Client: An aspartate beside a patch of leucines marks this site on the target, a STAS domain-containing protein from Actinomycetes.

The target is: MGLAGARGVVRLVNTSGRGVLCLAGDVTEQVVAEFHTDHGREPHPVDAVDAGSVTAPSPAALDLVLDHLDAAARQGRVITVRRSPAVVRLLATARRT

The starting nanobody, numbered sequentially, is: QVQLVESGGALVQPGGSLRLSCAASGFTYVFSSTRWYRQAPGKEREWVAGILEYFGYTKYEDSVKGRFTISRDDARNTVYLQMNSLKPEDTAVYYCAKMVYSLDHLFYDYWGQGTQVTVSS

In silico complex, binder last:
């Protein structure tokens, strides 16, 4: 029997007039679903994504981030994404040819 | 250079089926998201369905859930949208888009030309 990682969270934070989509911990499909229940399914206008404390990203978590990047791009905005080592490893495996 | 070509749009009777294709060329990244959107006359473009191709993770807008299915054929670099039990309200121009994710502040978003789907008796 294994121990689960810290239960994740997704939050919208407004800091110094700057909106940030924050993800931390073990961001499962259920965690993302709870976020949608609380905030709706439409992407929010954010200036950054902070995933620097994510310990286990799920495909749903990546999809959520991509939705926000897509929405920002359609508004002509570039946003930055902070990555954790877990996120970096996942993205590195996805680049294989 | 990335090119996306949609095909498969047609006129069909209510209750009919169509399969749309989104063929990609020039793609060098394995990690991408393909999304289907539609736009009916006088309406805003709306998201319909998406797939994270590397993971096979799919998501559907509530009104098409159970009727539409996204799939992919990696050998042909093509994503399909199988549309069953079509209704008049599904009438729209359907667009595919591909998004290549880059955490280095680059976000690439590619669109096809659109393919017309018309559902009427």
């Amino acid at each position: 029997m294994g121990l689960a990682g810290a239960r994740g969270v997704v939050r919208l934070v407004n800091t110094s007039g700057r909106g940030v989509l924050c993800l931390a911990g073990d961001v499962t499909e259920q965690v993302v679903a709870e976020f949608h229940t609380d905030h709706g399914r439409e992407p929010h206008p954010v200036d950054a994504v902070d995933a620097g404390s994510v310990t286990a990203p799920s495909p749903a978590a990546l999809d959520l981030v991509l939705d926000h990047l897509d929405a920002a791009a359609r508004q002509g905005r570039v946003i930055t994404v902070r990555r954790s080592p877990a996120v970096v490893r996942l993205l590195a495996t996805a680049r294989r040819t | 250079q990335v090119q996306l070509v949609e095909s498969g749009g047609a006129l069909v009777q209510p209750g009919g089926s169509l399969r749309l294709s989104c063929a990609a060329s020039g793609f060098t990244y394995v990690f991408s998201s393909t999304r289907w959107y539609r736009q009916a006359p006088g309406k805003e473009r709306e998201w319909v369905a998406g797939i994270l191709e590397y993971f096979g993770y799919t998501k559907y807008e509530d009104s098409v859930k159970g009727r539409f299915t996204i799939s992919r054929d990696d050998a042909r670099n093509t994503v399909y949208l199988q549309m069953n039990s079509l209704k008049p309200e599904d009438t729209a121009v359907y667009y595919c888009a591909k998004m290549v994710y880059s955490l280095d502040h680059l976000f690439y978003d590619y669109w096809g030309q659109g393919t017309q789907v018309t559902v009427s008796s």

Consultant: That aspartate is target D70, on a helix with D63 and D67. All structures and binding changes here are computed, not measured.

Client: Binder Y29 hydrogen-bonds to target R95, while binder H105 has no steady partner. Does Y29W with H105G gain or lose affinity?

Consultant: It gains predicted affinity and becomes the baseline, the design that further swaps build on. W29 lets go of the target, but binder Y101 reaches target V81. Glycine may help the CDR3 loop settle, though neither swap is isolated.

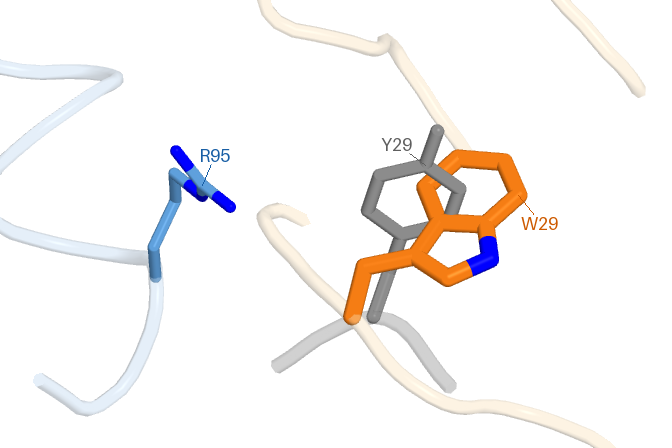
Y29W near target R95, with the old side chain gray, the new one orange and target residues blue. Each close-up shows one of several predicted models, with close polar atoms joined by dashes; a bond that most other predictions lack is treated as absent in the text.

Client: Binder F31 rests on target L62, L66, L91 and A94, S33 grazes the acidic helix, and M99 meets target D70. Does F31G, S33R and M99E outperform the baseline?

Consultant: No, it is predicted to underperform badly. The pose shifts, and binder R33 takes over R35's salt bridges to target D63 and D67. Stripping away a hydrophobic side chain and putting an acid beside target D70 probably both hurt.

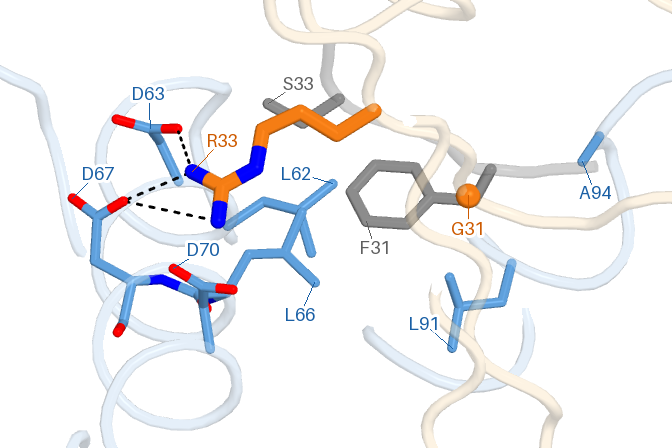
F31G and S33R among target L62, D63, L66, D67 and L91.

Client: Binder F55 and Y57 flank target P59, and binder D109 lies near target D70. Would F55V, Y57G and D109N loosen the grip?

Consultant: Yes, the modelled grip loosens sharply. No reliable pose emerges, so blaming the two lost rings is only an inference.

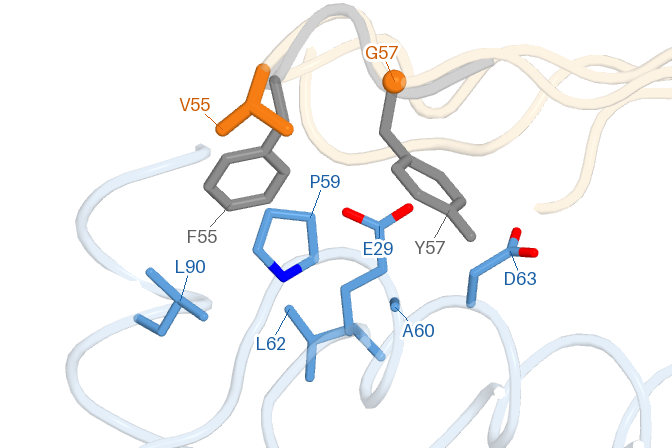
F55V and Y57G laid onto the earlier pose, near target P59, A60, D63 and L90.

Client: Binder D104 only brushes target R83. Does D104R, with F31H at the leucines and Y57F by target P59, improve binding, or is it a liability?

Consultant: The trio is a large predicted liability, again without a trustworthy pose. Polar histidine may suit the leucine patch poorly.

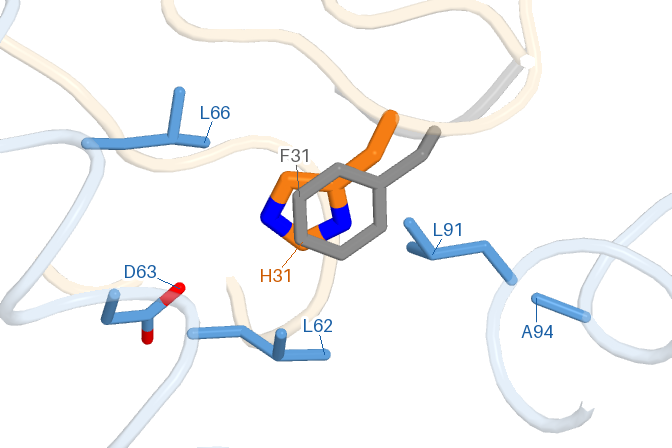
F31H beside target L62, L66, L91 and A94.

Client: Binder Y101 touches target L69, V81, R83 and L91, while F107 covers target L66, L69, D70 and A73. Do Y101L and F107Y, with F31I at the leucines, gain or lose affinity?

Consultant: They gain predicted affinity and carry forward. Binder Y107 adds a hydrogen bond to target D70, I31 and L101 both meet target L91, and the backbone of binder D104 and G105 bonds to target R83 and V81. Smaller hydrophobic side chains may let the loop seat closer.

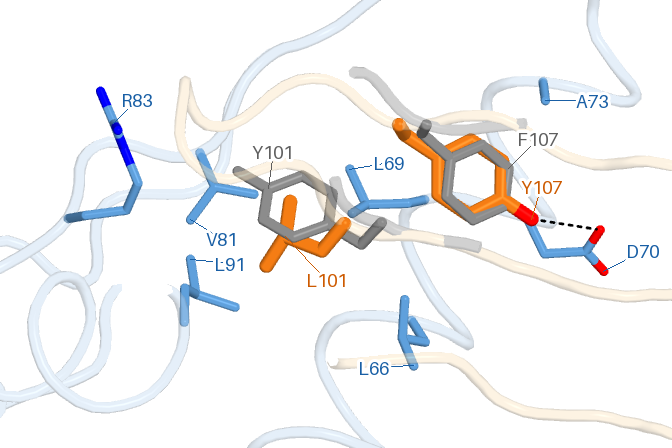
F107Y and Y101L with target L69, D70, V81 and L91.

Client: Binder F55 lies against target P59 and L90, and binder E53 has no stable contact. Is it correct that E53D with F55I outperforms the baseline?

Consultant: No, it underperforms in the model. I55 keeps target P59 but misses L90, suggesting that the ring's reach matters.

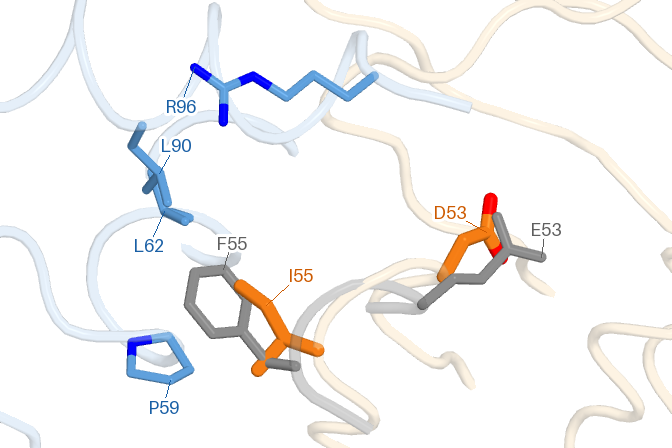
F55I and E53D near target P59, L62, L90 and R96.

Client: Binder V30 contacts target A94 and R95, S33 skims target D63 and L66, and M99 meets target D70. Would V30G, S33G and M99L lose grip?

Consultant: No, the predicted grip tightens, making this the baseline. L99 spans target L66 and D70, while both glycines make only light contact. Less bulk in CDR1 may ease the fit, but the swaps cannot be separated.

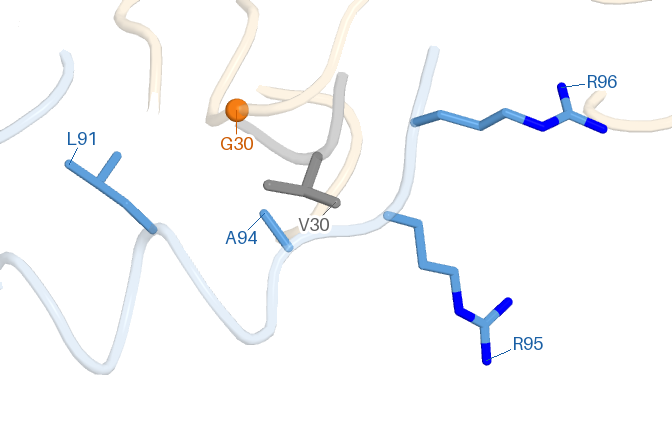
V30G beside target L91, A94, R95 and R96.

Client: Binder Y54 touches target A94, G105 bonds to target V81, and Y107 to target D70. Are Y54G, G105N and Y107F an improvement or a liability?

Consultant: Neither; the mutant is predicted to be neutral, so the baseline stays. G54 loses contact and F107 loses the hydrogen bond, while N105 still bonds to target V81's backbone. The hydroxyl at 107 seems dispensable in this combination.

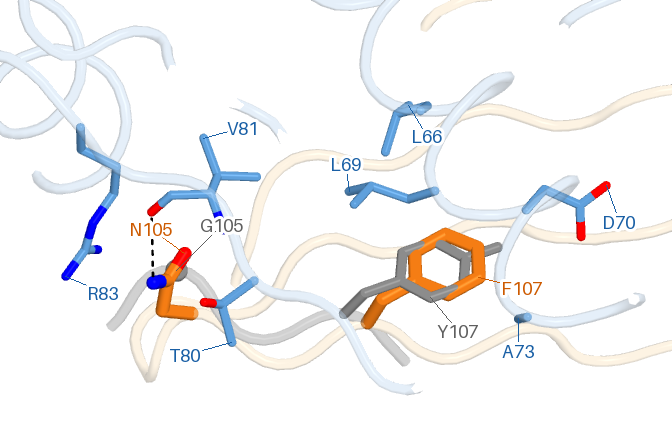
Y107F and G105N with target L69, D70, V81 and R83.

Client: Binder G26 grazes target T97, S32 grazes target L66, and G105 pairs with target V81. Does affinity rise or fall with G26I, S32G and G105K?

Consultant: Predicted affinity falls steeply. The V81 bond disappears, as does binder D104's bond to target R83. A long, positive lysine beside that arginine may unsettle the loop.

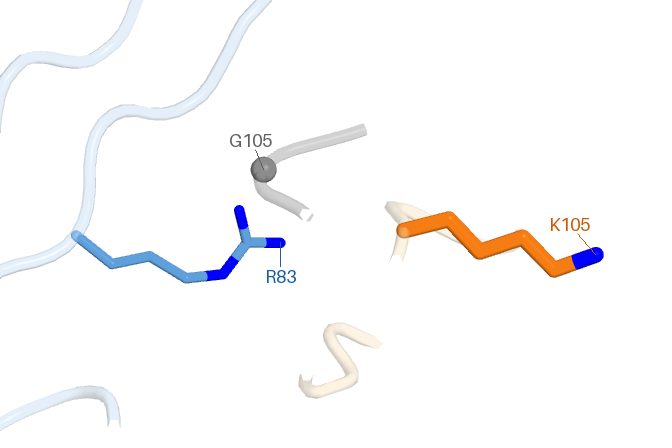
G105K near target R83, with the old binder laid onto the new pose.

Client: Binder L103 sits on target L91 and A92, and Y54 on target A94. Does Y54G with L103I outperform the baseline?

Consultant: No, computed performance is on par, and neither is kept. I103 preserves leucine's contacts, and the lost Y54 contact appears to matter little.

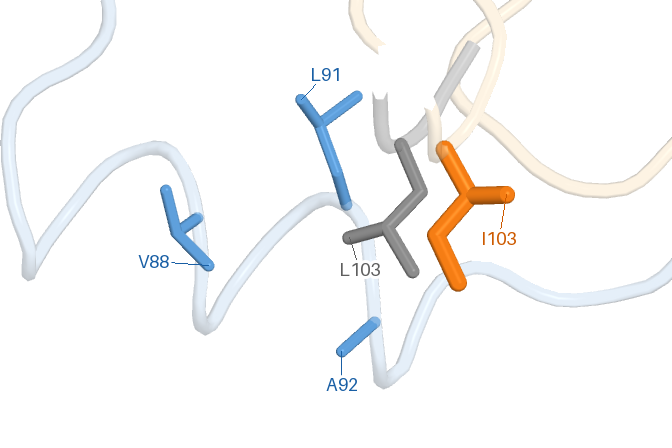
L103I against target V88, L91 and A92.

Client: Binder F27 touches target T97, I31 touches target L91 and A94, and Y107 bonds to target D70. Would F27H, I31W and Y107W weaken the hold?

Consultant: Yes, the expected hold is far weaker. W31 reaches target L62, V87 and L90, but W107 loses target L66 and D70, and the bond to target V81 breaks. The bulky rings may push CDR3 out of place.

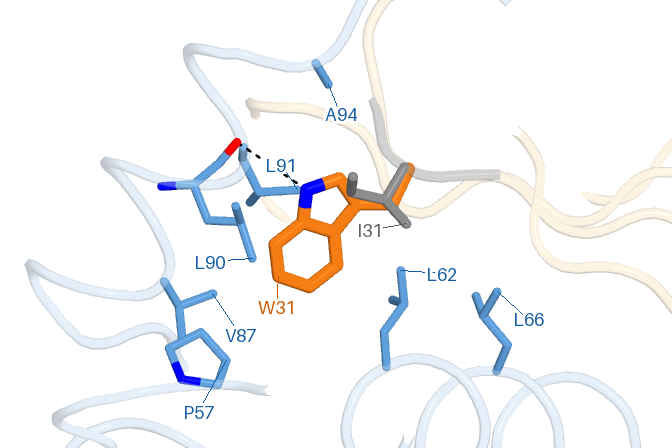
I31W among target L62, V87, L90 and L91.

Client: Binder G30 skims target A94 and R95, L99 covers target L66 and D70, and G105 pairs with target V81. Does reverting with G30V, L99M and G105H help or harm?

Consultant: It greatly harms predicted binding. Although V30 makes fuller contact, binder positions 104, 105 and 107 all lose hydrogen bonds. Histidine at 105, like lysine, may be too large for the seated loop.

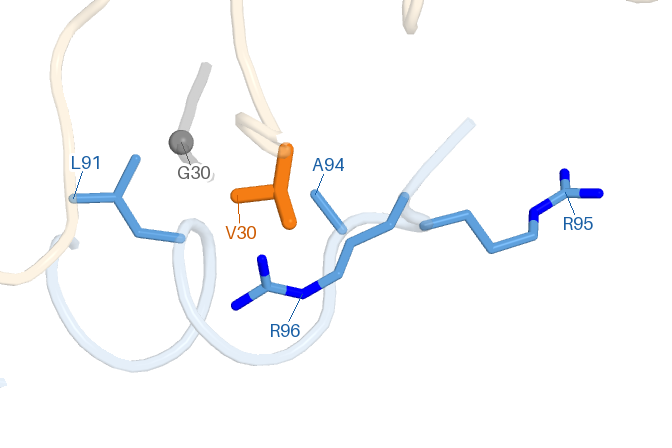
G30V beside target A94, R95 and R96.

Client: Binder W29 brushes target R96, and Y57 lies over target P59, A60 and D63. Does W29L with Y57F gain or lose affinity?

Consultant: Neither, by prediction, so the baseline stands. L29 grazes target R95, and F57 keeps the same partners, suggesting that the ring suffices without its hydroxyl.

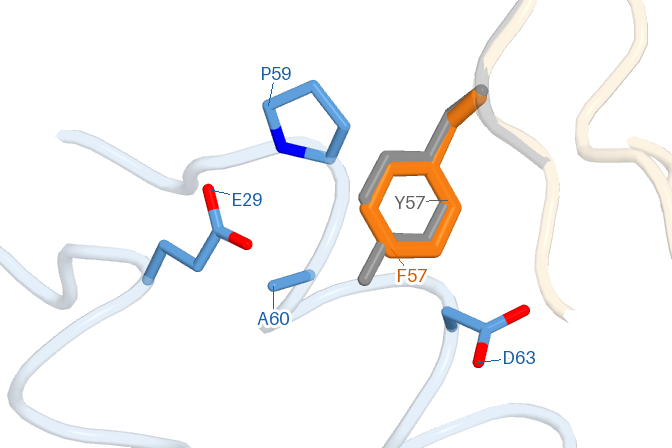
Y57F over target P59, A60 and D63.

Client: Binder R35 forms salt bridges with target D63 and D67. Does R35M, with Y57H over target P59 and A60, beat the baseline?

Consultant: No, its modelled binding is far worse. M35 has no steady partner, and H57 loses target A60. The missing charge pairing is a likely cause, though not an isolated one.

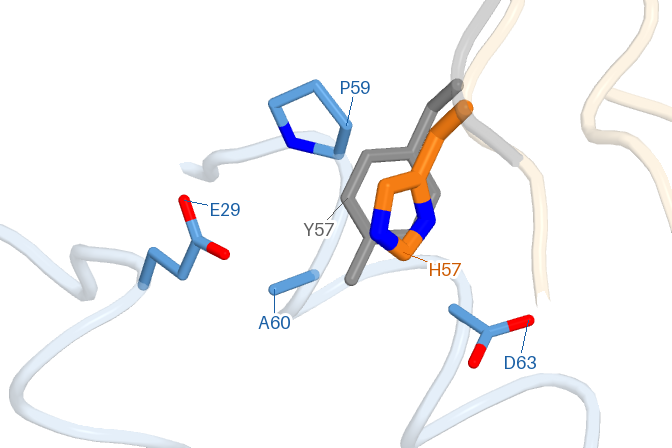
Y57H near target P59, A60 and D63.

Client: Binder F27 meets target T97, D104 bonds to target R83, and D109 faces target D70. Would F27Y, D104K and D109S lose grip?

Consultant: No, the predicted grip stays about the same, and nothing carries forward. Y27 moves to target R96, and S109 removes a repulsion without adding contact. K104 keeps the R83 bond, presumably because it uses the backbone.

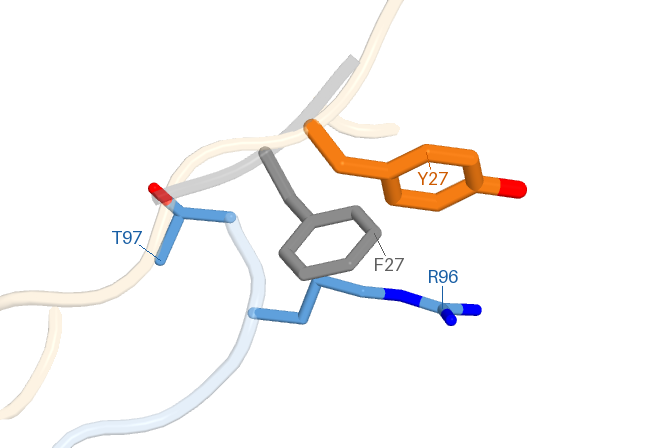
F27Y beside target R96 and T97.

Client: Binder L103 and D104 both bond to target R83 through their backbones. Is L103V with D104E an improvement or a liability?

Consultant: Neither; it is computed as neutral, leaving the baseline unchanged. Both bonds persist and V103 still meets target L91 and A92, so these conservative swaps apparently change little.

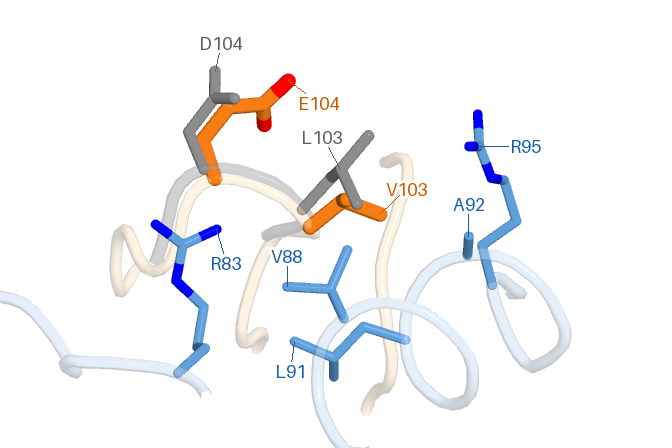
L103V and D104E with target R83, L91 and A92.

Client: Binder D109 sits near the like charge of target D70, W29 by target R96, and Y57 on target P59. Do W29L, Y57F and D109K gain or lose affinity?

Consultant: They gain predicted affinity and are kept. K109 forms a salt bridge with target D70, despite nearby target R74, and L29 rests on target R95. Since W29L with Y57F is neutral on this baseline, the gain points to D109K, probably by turning repulsion into attraction.

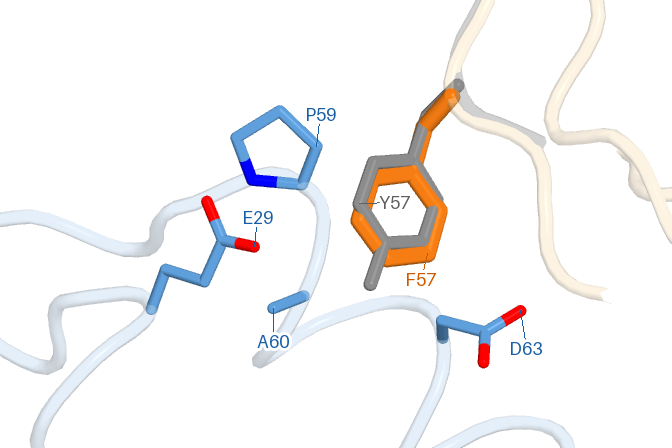
Y57F beside target P59, A60 and D63.

Client: Which design is best overall?

Consultant: That mutant, predicted to bind far better than the start. Relative to the starting sequence, it carries Y29L, V30G, F31I, S33G, Y57F, M99L, Y101L, H105G, F107Y and D109K.

Its sequence is: QVQLVESGGALVQPGGSLRLSCAASGFTLGISGTRWYRQAPGKEREWVAGILEYFGFTKYEDSVKGRFTISRDDARNTVYLQMNSLKPEDTAVYYCAKLVLSLDGLYYKYWGQGTQVTVSS

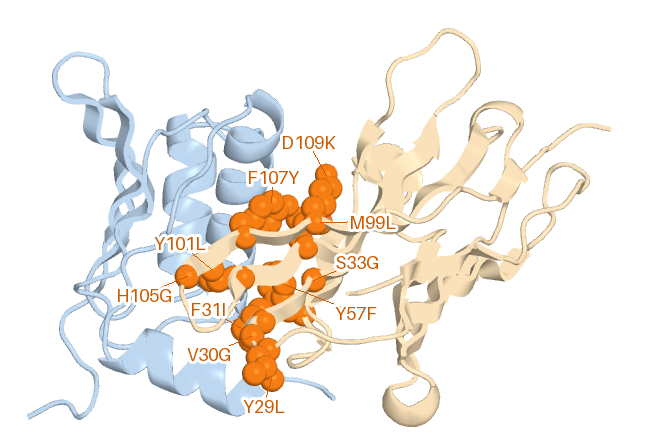
The final complex, with the target pale blue, the binder pale orange and side chains that differ from the start as orange spheres.

Client: What does this target want from a binder?

Consultant: The predictions favor positive charges facing its acidic helix: binder R35 and K59 at target D63 and D67, and binder K109 at target D70. The leucine patch suits medium hydrophobic side chains at binder 31, 99, 101 and 103, with tyrosine or phenylalanine at 107. Binder 55 and 57 favor phenyl rings around target P59, and a compact residue at binder 105 keeps the bond to target V81.

Mostly from combined swaps, the predictions argue against glycine, histidine or tryptophan at binder 31, an acid at 99, lysine or histidine at 105, tryptophan at 107, and losing R35 or the ring of F55.